# Reading an antibody interface on SepF, one design at a time

An exposed phenylalanine, set on a strand beside a glutamate, marks the site this antibody Fv faces. The target is the cell division protein SepF from Frankiaceae, possibly just one domain of it. All structures and outcomes here are computed, and none has been measured in the laboratory.

Target sequence: MSDDASPDEEALVFEVADYGDAHHAITAYRENGVVIVDYRAADEATQRRVADICTGASLARGFSPFRLATGVYFLTTGRFPTRTERQKFRD

Starting design: VH: QVQLKESGPGLVAPSQSLSITCTVSGFSLTSYAVNWVRQPPEKGLEWLGMIWDDGNTAYNSALKSRLSITKDNSKSQVFLKMNSLQTDDTARYYCAMSYSNTYFGYWGQGTLVTVSA VL: NIMMTQSPSSLAVSAGEKVTMSCKSSQSLSKSKLRSNYLAWYQQKPGQSPKLLIYWAKFQRSGVPDRFTGSGSGTDFTLTINSVQTEDLAVYYCHQFLRGHTFGGGTKLEIK

Modelled complex:
């Protein structure tokens, strides 16, 4: 069994520059059970706040966030990231 | 703060080539894609092509024979080259940032290119 | 090749009125499992570059006023401005990014 999903099963990616985008990523997490939050383009203070928000949202649902890379979280309610999802953020 | 800025020649004669540089800051070209979009005066937006974080490219099929997109990651620069210009290539040329092939979250101010004898 | 059709091509309204504009795609922009729609809306004010308003069909970009909402799914999408302000004078574009990238022809909004 391949761990690759088809392109139409990939989690939505939210490029987050500030709190408003983070809020929408969490909404998508509630709706879909999975989201990728990419905050690598945000400034350092915002990055710390987004990491905290993602951690809190994941913990509230009984999970820990999966860090795909520095500045990139995979939030889930059960499934692991696909190989494609993991590889896009390595290094 | 993500920023993109286009720099181009302004005026170009017909049949010549266009070269435009997009200089970026606030993000890495090894993490994000850059797209080129043009807008003729008083008209809509036309996607030209893109270069992914890994250097792969894609082009608008109607224009692909005339287009080349390259980049220099260390200089934070993306380059658009378009050959065989005609007057209907007169447009404002924009570069825009995306994660892979998704929506365009940040745009440059654009640079006007006029193709005129 | 996914074609995008916007309507109306232009309209004029008084400040405070509600505006609805349509964007239709020649193919569905949704993927069934996540029900995601690969559509964005941009605002372009006179003399400015486009600015992202709405992404994934329904989410407001940070800094976009609450009066802008996106809705719809599949092939039919709507941008709504609940109470138009004078600074909303612009051309509005939809954009599909499911297969390649295609913009609609735009809807020009004028304030009477």
């Amino acid at each position: 069994m391949s761990d690759d999903a088809s392109p139409d099963e990939e989690a939505l990616v939210f490029e987050v520059a500030d709190y408003g985008d983070a809020h929408h990523a969490i909404t998508a997490y509630r709706e879909n059970g999975v989201v990728i939050v990419d905050y690598r383009a945000a400034d350092e203070a915002t990055q710390r706040r987004v990491a905290d928000i993602c951690t809190g949202a994941s913990l509230a649902r009984g999970f820990s966030p999966f860090r795909l890379a520095t500045g990139v979280y995979f939030l889930t309610t059960g499934r692991f990231p696909t190989r494609t999802e993991r590889q896009k953020f390595r290094d | 703060q993500v920023q993109l800025k286009e720099s181009g020649p302004g005026l170009v004669a017909p049949s010549q080539s266009l070269s435009i540089t997009c200089t970026v800051s606030g993000f890495s070209l090894t993490s994000y894609a850059v797209n080129w979009v043009r807008q003729p005066p008083e008209k809509g937006l036309e996607w030209l092509g893109m270069i992914w974080d890994d250097g792969n490219t894609a082009y608008n099929s109607a224009l692909k024979s005339r287009l080349s997109i390259t980049k220099d990651n260390s200089k934070s620069q993306v380059f658009l080259k378009m050959n065989s210009l005609q007057t209907d290539d007169t447009a404002r040329y924009y570069c825009a940032m995306s994660y892979s092939n998704t929506y365009f979250g940040y745009w440059g101010q654009g640079t006007l290119v006029t193709v005129s004898a | 090749n996914i074609m995008m059709t916007q309507s109306p091509s232009s309209l004029a309204v008084s400040a405070g009125e509600k505006v609805t504009m349509s964007c239709k795609s020649s193919q569905s922009l949704s993927k069934s499992k996540l029900r995601s729609n690969y559509l964005a809306w941009y605002q372009q004010k006179p003399g400015q570059s486009p600015k992202l308003l709405i992404y994934w069909a329904k989410f407001q970009r940070s800094g976009v006023p609450d009066r802008f909402t996106g809705s719809g799914s599949g092939t039919d999408f709507t941008l709504t401005i609940n109470s138009v302000q004078t600074e909303d004078l612009a051309v509005y574009y939809c954009h599909q990014f499911l297969r390649g990238h295609t913009f609609g022809g735009g809807t020009k909004l004028e304030i009477k």

Numbering runs sequentially along each chain and follows no antibody scheme. At the start, light-chain Y55, W56 and F59 surround that phenylalanine, target F14, while the heavy chain reaches target V13, E15, D38, R40 and F89. Each design is built on the current lead, the best so far, and compared with it.

## 1. Is light-chain S to N at position 32 a predicted gain, loss or wash?

A wash. This CDR-L1 serine has no stable contact with the target. Asparagine reaches target E9, but heavy-chain S31 loses its hydrogen bond to target R40, and the two changes may cancel. The starting design remains the current lead.

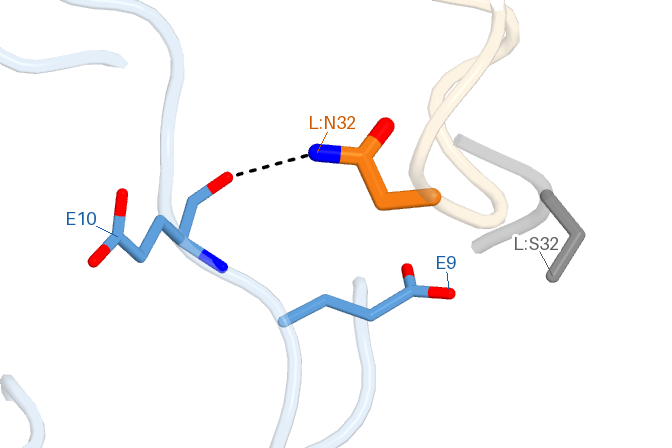
Light-chain S to N at position 32 near target E9 and E10, with the old binder overlaid on the new pose, the old side chain gray, the new one orange and target residues blue. Dashes in these pictures mark polar contacts in a single prediction; only those that persist from model to model count as bonds in the text.

## 2. In the model, does light-chain K to L at position 58 tighten or loosen the complex?

It loosens the modelled complex, and the pose becomes uncertain. The CDR-L2 lysine forms a salt bridge with E31 on a target helix. Leucine has no charge to offer that carboxylate, which probably explains the decline. Lysine stays.

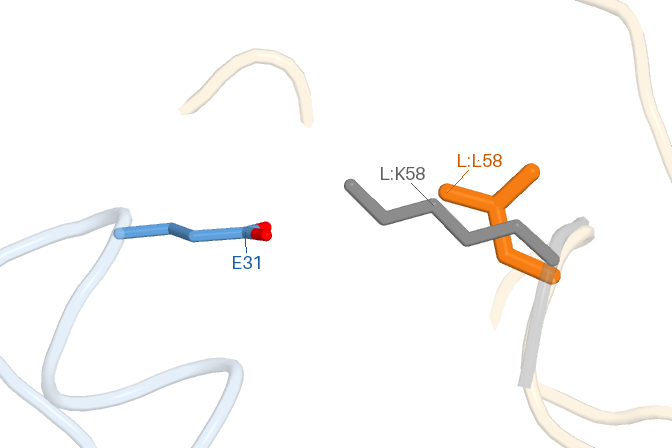
Light-chain K to L at position 58, with target E31.

## 3. Is the interaction likely to be reinforced by heavy-chain Y to F at position 99?

Yes, it is predicted to be reinforced. The CDR-H3 tyrosine lies against target V13, E15 and F89, and its backbone hydrogen-bonds to E15. Phenylalanine keeps all of this and adds target K88. Elsewhere, the backbone of light-chain L34 gains a hydrogen bond to target N32. The tyrosine hydroxyl has no evident partner, so removing it may suit this partly hydrophobic patch. This design becomes the current lead.

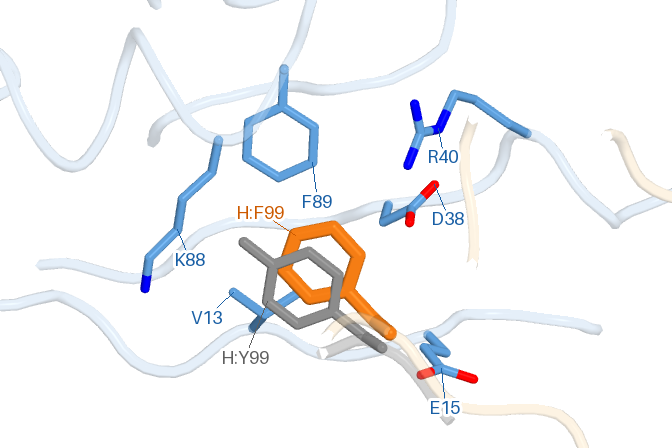
Heavy-chain Y to F at position 99, with target V13, E15, D38, R40, K88 and F89.

## 4. Should heavy-chain S to V at position 31 go into the affinity-maturation round?

No, it is predicted to undermine binding severely. In the current lead, this CDR-H1 serine only grazes target R40. With valine, the model cannot place the antibody reliably. A branched, nonpolar side chain may sit poorly beside the charged arginine, though so light a contact hardly explains the size of the drop.

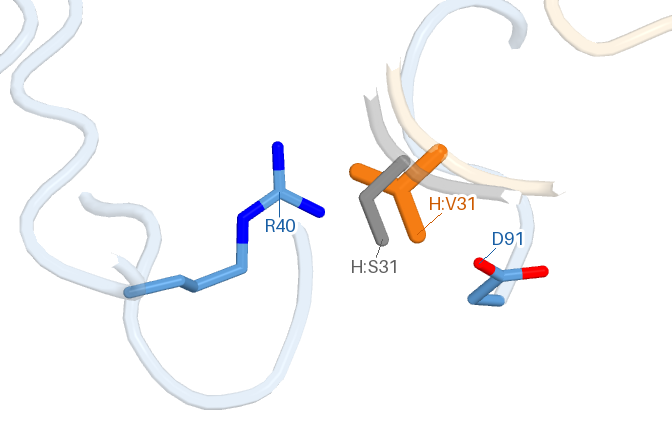
Heavy-chain S to V at position 31, with target R40 and D91.

## 5. Would heavy-chain D to N at position 54 bind more weakly or more strongly in the model?

Probably neither, as the predictions are roughly equal. The CDR-H2 aspartate just brushes target R90, and asparagine makes no lasting contact. Charge this far out on the rim seems to matter little. The current lead is unchanged.

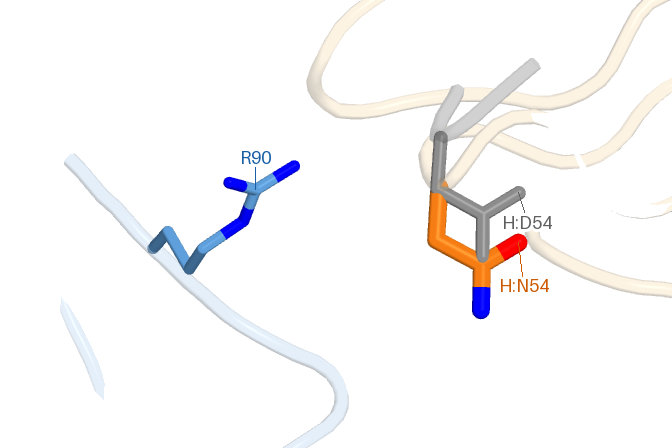
Heavy-chain D to N at position 54, with target R90.

## 6. Does heavy-chain G to A at position 105 compute as a gain, a loss or a wash?

A predicted gain. Neither residue at this CDR-H3 position touches the target consistently, so the effect looks indirect. Heavy-chain Y32 now rests against target R40, and light-chain R61 against target D21. Alanine allows fewer backbone shapes than glycine and may steady the loop. The substitution joins the current lead.

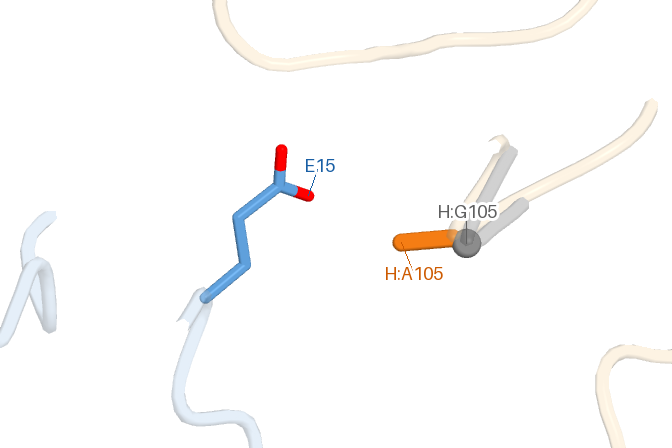
Heavy-chain G to A at position 105, with target E15.

## 7. Does heavy-chain S to N at position 31 make the modelled complex tighter or looser?

Tighter, in the model. Where serine only skims target R40, asparagine lies along it and forms a hydrogen bond. Neighbouring heavy-chain Y32 also picks up target A41. Taken with the valine result, this suggests the position benefits from a hydrogen-bond acceptor long enough to reach the arginine. This is the new current lead.

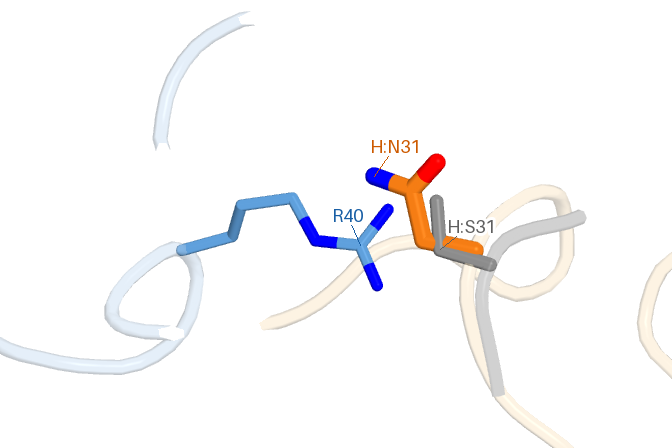
Heavy-chain S to N at position 31, with target R40.

## 8. Are heavy-chain G to S at position 26 and D to A at position 54 likely to reinforce the interaction?

No, together they are predicted to undermine it badly. The CDR-H1 glycine and the aspartate lightly touch target A41 and R90, respectively, and neither replacement holds a contact. CDR-H1 appears to shift: heavy-chain L29 and T30 take over target R40, heavy-chain N31 leaves it for target K88, and heavy-chain Y32 stops packing against target D38. This design cannot separate the two substitutions, and both are dropped.

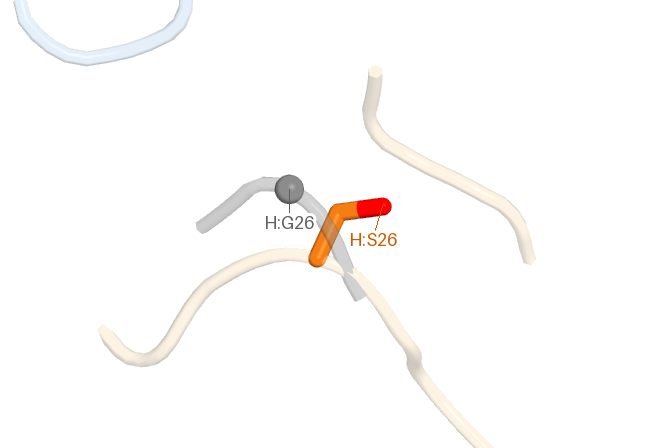
Heavy-chain G to S at position 26, with no target residue near enough to be drawn.

## 9. Does heavy-chain F to W at position 99 belong in affinity maturation?

No, predicted binding falls sharply. Tryptophan still meets target V13, K88 and F89 but loses target E15. Heavy-chain Y103 also loses its packing against E15, although heavy-chain Y32 moves onto it, and light-chain L34 leaves target E9. The double ring may be too bulky to fit without disturbing its neighbours. Phenylalanine stays.

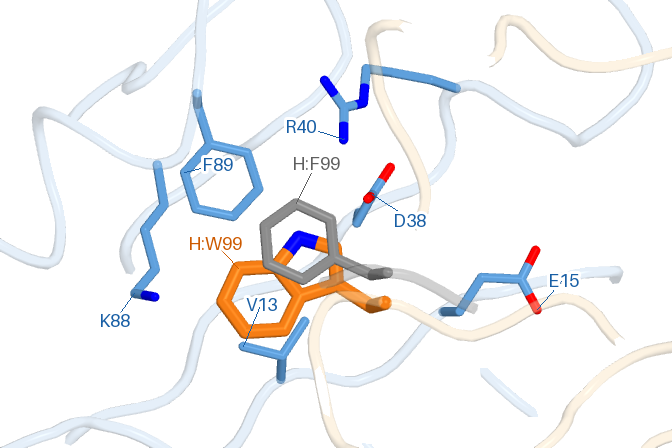
Heavy-chain F to W at position 99, with target V13, E15, D38, R40, K88 and F89.

## 10. With light-chain L to K at position 34 and Q to T at position 60, is predicted binding weaker or stronger?

Weaker, most likely. The CDR-L1 leucine nestles against target E9, E10 and V34, with a backbone hydrogen bond to target N32. Lysine keeps only E9. In CDR-L2, threonine preserves glutamine's backbone bond to target H24. Light-chain R61 also loses its bond to the target E15 backbone and its packing against target D21. Either substitution could be responsible, and neither is kept.

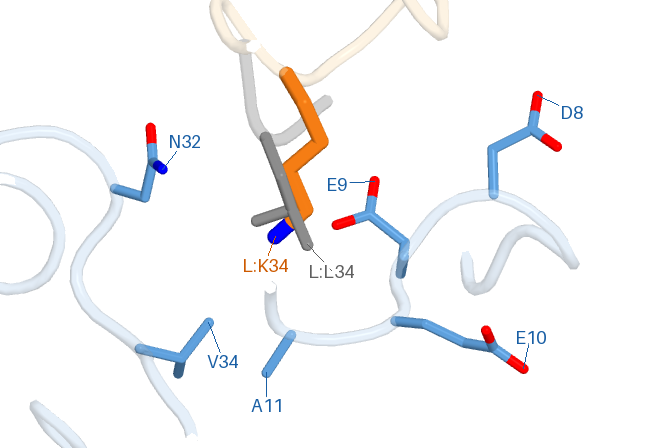
Light-chain L to K at position 34, with target D8, E9, E10, A11, N32 and V34.

## 11. Are light-chain K to M at position 31 and F to M at position 59 a gain, loss or wash in the model?

A large predicted loss, with no trustworthy pose. The CDR-L1 lysine touches target D8, and the CDR-L2 phenylalanine bridges target F14 on the strand with H24 and T27 on a helix. The methionines remove a positive charge near an acid and a flat ring from a packed surface. Both changes could hurt, but their shares are unknown. Both are discarded.

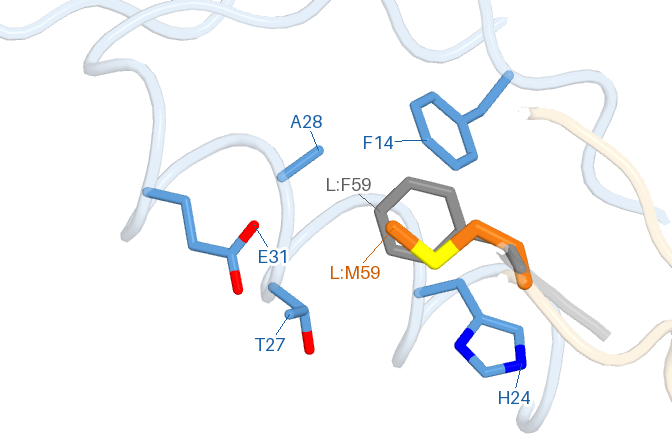
Light-chain F to M at position 59, with target F14, H24, T27, A28 and E31.

## 12. Do heavy-chain G to S at position 26 and light-chain L to Q at position 34 tighten or loosen the modelled complex?

They loosen it greatly in the model, and the pose is too uncertain to read new contacts. Serine restricts the backbone near target A41, while glutamine puts a polar group where leucine meets target E9, E10 and V34. The serine has now appeared in two poorly ranked pairs, which is suggestive but does not isolate it. The current lead stands.

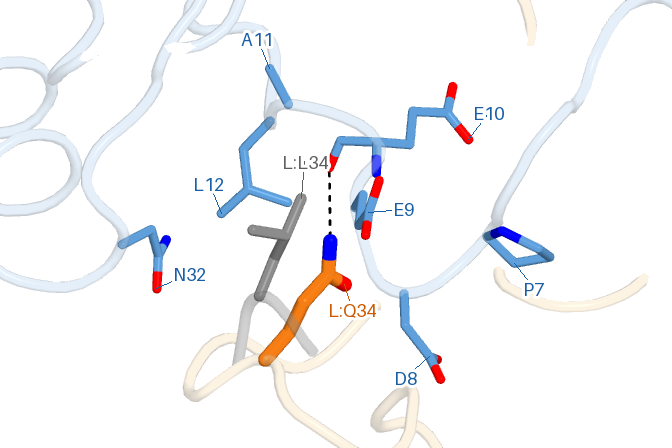
Light-chain L to Q at position 34, with target P7, D8, E9, E10, A11, L12 and N32.

## 13. Is heavy-chain G to L at position 26 likely to reinforce the interaction?

No, it is predicted to undermine it heavily. Leucine gives up glycine's faint contact with target A41 and gains none. As in design 8, heavy-chain L29 and T30 displace heavy-chain N31 from target R40, and here heavy-chain Y32 also loses A41. Since this substitution acts alone, it suggests that CDR-H1 needs a backbone shape that glycine adopts most easily. Glycine stays.

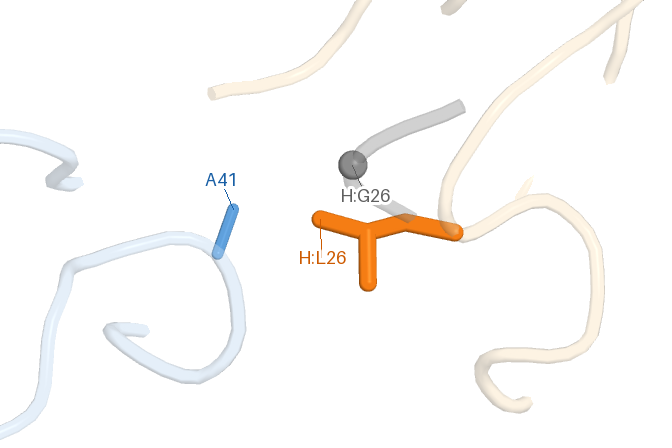
Heavy-chain G to L at position 26 near target A41, with the old binder overlaid on the new pose.

## 14. Should affinity maturation take up light-chain L to R at position 34?

No, it seems to weaken modelled binding. Arginine only grazes target E9 and N32, giving up leucine's fit against target E10 and V34. Heavy-chain Y32 also loses target A41. The nearby acids might seem to invite a positive charge, yet neither arginine nor the earlier lysine forms a salt bridge. Compact, nonpolar packing appears to serve better.

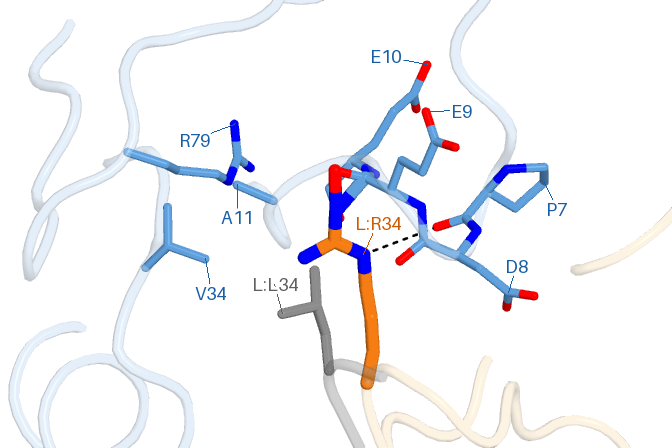
Light-chain L to R at position 34, with target P7, D8, E9, E10, A11, V34 and R79.

## 15. Would light-chain R to I at position 61 be expected to bind more weakly or more strongly than the current lead?

Much more weakly, by prediction. This CDR-L2 arginine lies against target D21, forms a salt bridge with it and hydrogen-bonds to the target E15 backbone. Isoleucine can make neither polar interaction and scarcely reaches D21, probably leaving both groups short of a partner. It is not kept.

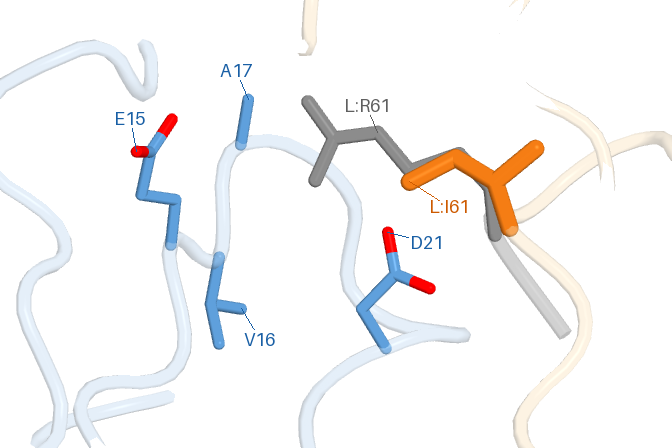
Light-chain R to I at position 61, with target E15, V16, A17 and D21.

## 16. Is heavy-chain F to R at position 99 a predicted gain, loss or wash?

A large predicted loss, and the model settles on no reliable pose. Phenylalanine fits among target V13, E15, K88 and F89. Arginine could in principle pair with E15, but it removes the ring from V13 and F89 and brings positive charge near target K88 and R40. That probably outweighs any attraction, and phenylalanine stays.

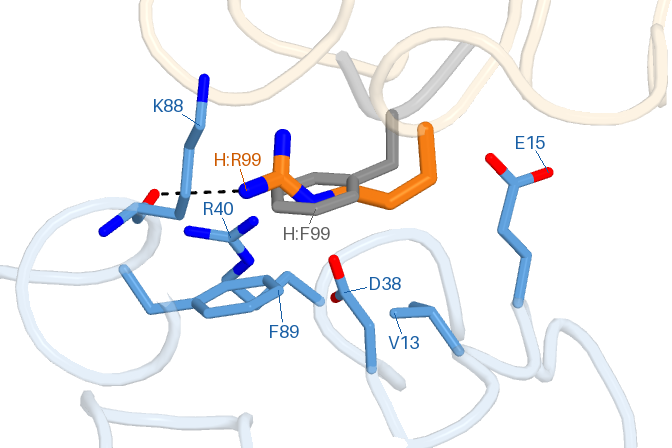
Heavy-chain F to R at position 99, with target V13, E15, D38, R40, K88 and F89.

## 17. Does light-chain R to L at position 61 tighten or loosen the computed complex?

It loosens the computed complex, though less than isoleucine does. Leucine also makes only glancing contact with target D21, losing the salt bridge and the bond to the target E15 backbone. Both results point to a need for arginine's charge and reach, but the contacts do not explain the gap between them. Arginine stays.

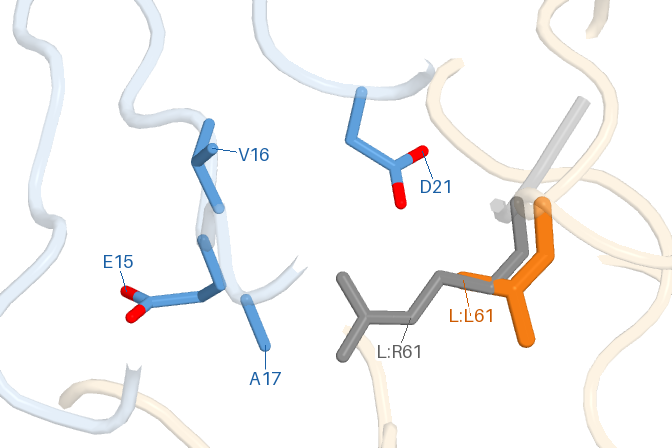
Light-chain R to L at position 61, with target E15, V16, A17 and D21.

## 18. Are light-chain S to N at position 36 and Y to I at position 55 likely to reinforce the interaction?

Yes, the pair is predicted to reinforce it. In CDR-L1, asparagine keeps serine's contact with target L12 and adds a hydrogen bond to the target E10 backbone. In the framework, isoleucine still meets target F14 but gives up tyrosine's bond to target D21.

Packing against target E15 passes from heavy-chain F99 and Y103 to heavy-chain Y32 and M97. Heavy-chain N31 adds a backbone bond to target R40, while light-chain F59 loses target H24. Neither substitution can be credited alone, and both enter the current lead.

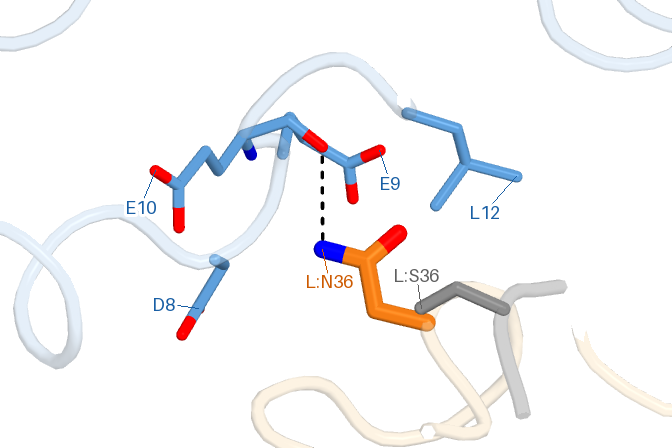
Light-chain S to N at position 36, with target D8, E9, E10 and L12.

## Which design comes out best?

Design 18 does. It carries heavy-chain S to N at position 31, Y to F at position 99 and G to A at position 105, plus light-chain S to N at position 36 and Y to I at position 55. It is predicted to bind far better than the start, with a confidently modelled interface.

Final design: VH: QVQLKESGPGLVAPSQSLSITCTVSGFSLTNYAVNWVRQPPEKGLEWLGMIWDDGNTAYNSALKSRLSITKDNSKSQVFLKMNSLQTDDTARYYCAMSFSNTYFAYWGQGTLVTVSA VL: NIMMTQSPSSLAVSAGEKVTMSCKSSQSLSKSKLRNNYLAWYQQKPGQSPKLLIIWAKFQRSGVPDRFTGSGSGTDFTLTINSVQTEDLAVYYCHQFLRGHTFGGGTKLEIK

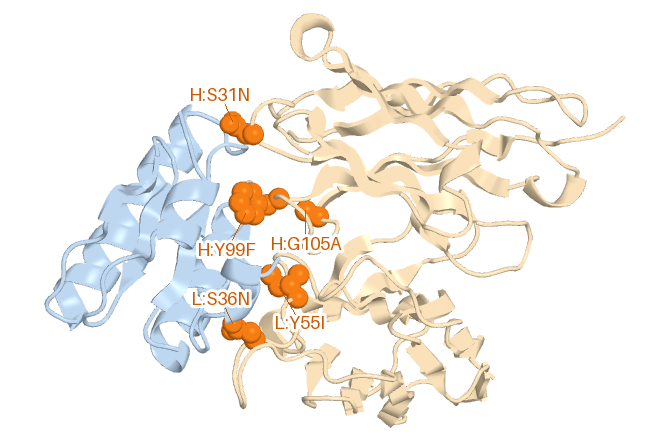
The final complex, with the target pale blue, the binder pale orange and the side chains that differ from the start as orange spheres.

## What does this target want from a binder?

The predictions favor nonpolar cover for the exposed strand. Light-chain I55, W56 and F59 surround target F14, while heavy-chain F99 covers target V13, K88 and F89. At heavy-chain position 99, phenylalanine does better than tyrosine and far better than tryptophan or arginine.

Around this core, they favor well-placed polar partners: light-chain K58 for target E31, light-chain R61 for target E15 and D21, and heavy-chain N31 for target R40. Further hydrogen bonds link heavy-chain Y32 to target D38, heavy-chain Y103 to the target E15 backbone, and light-chain S62 to target D18 and D21. Light-chain N36 bonds to the target E10 backbone, though its benefit is seen only together with I55.

Residues with little contact in the final model also appear to matter, with glycine favored at heavy-chain position 26, alanine at heavy-chain position 105 and leucine at light-chain position 34. The predictions argue against replacing the salt-bridging residues with hydrophobic ones, placing valine beside target R40, or adding positive charge simply because an acid lies nearby.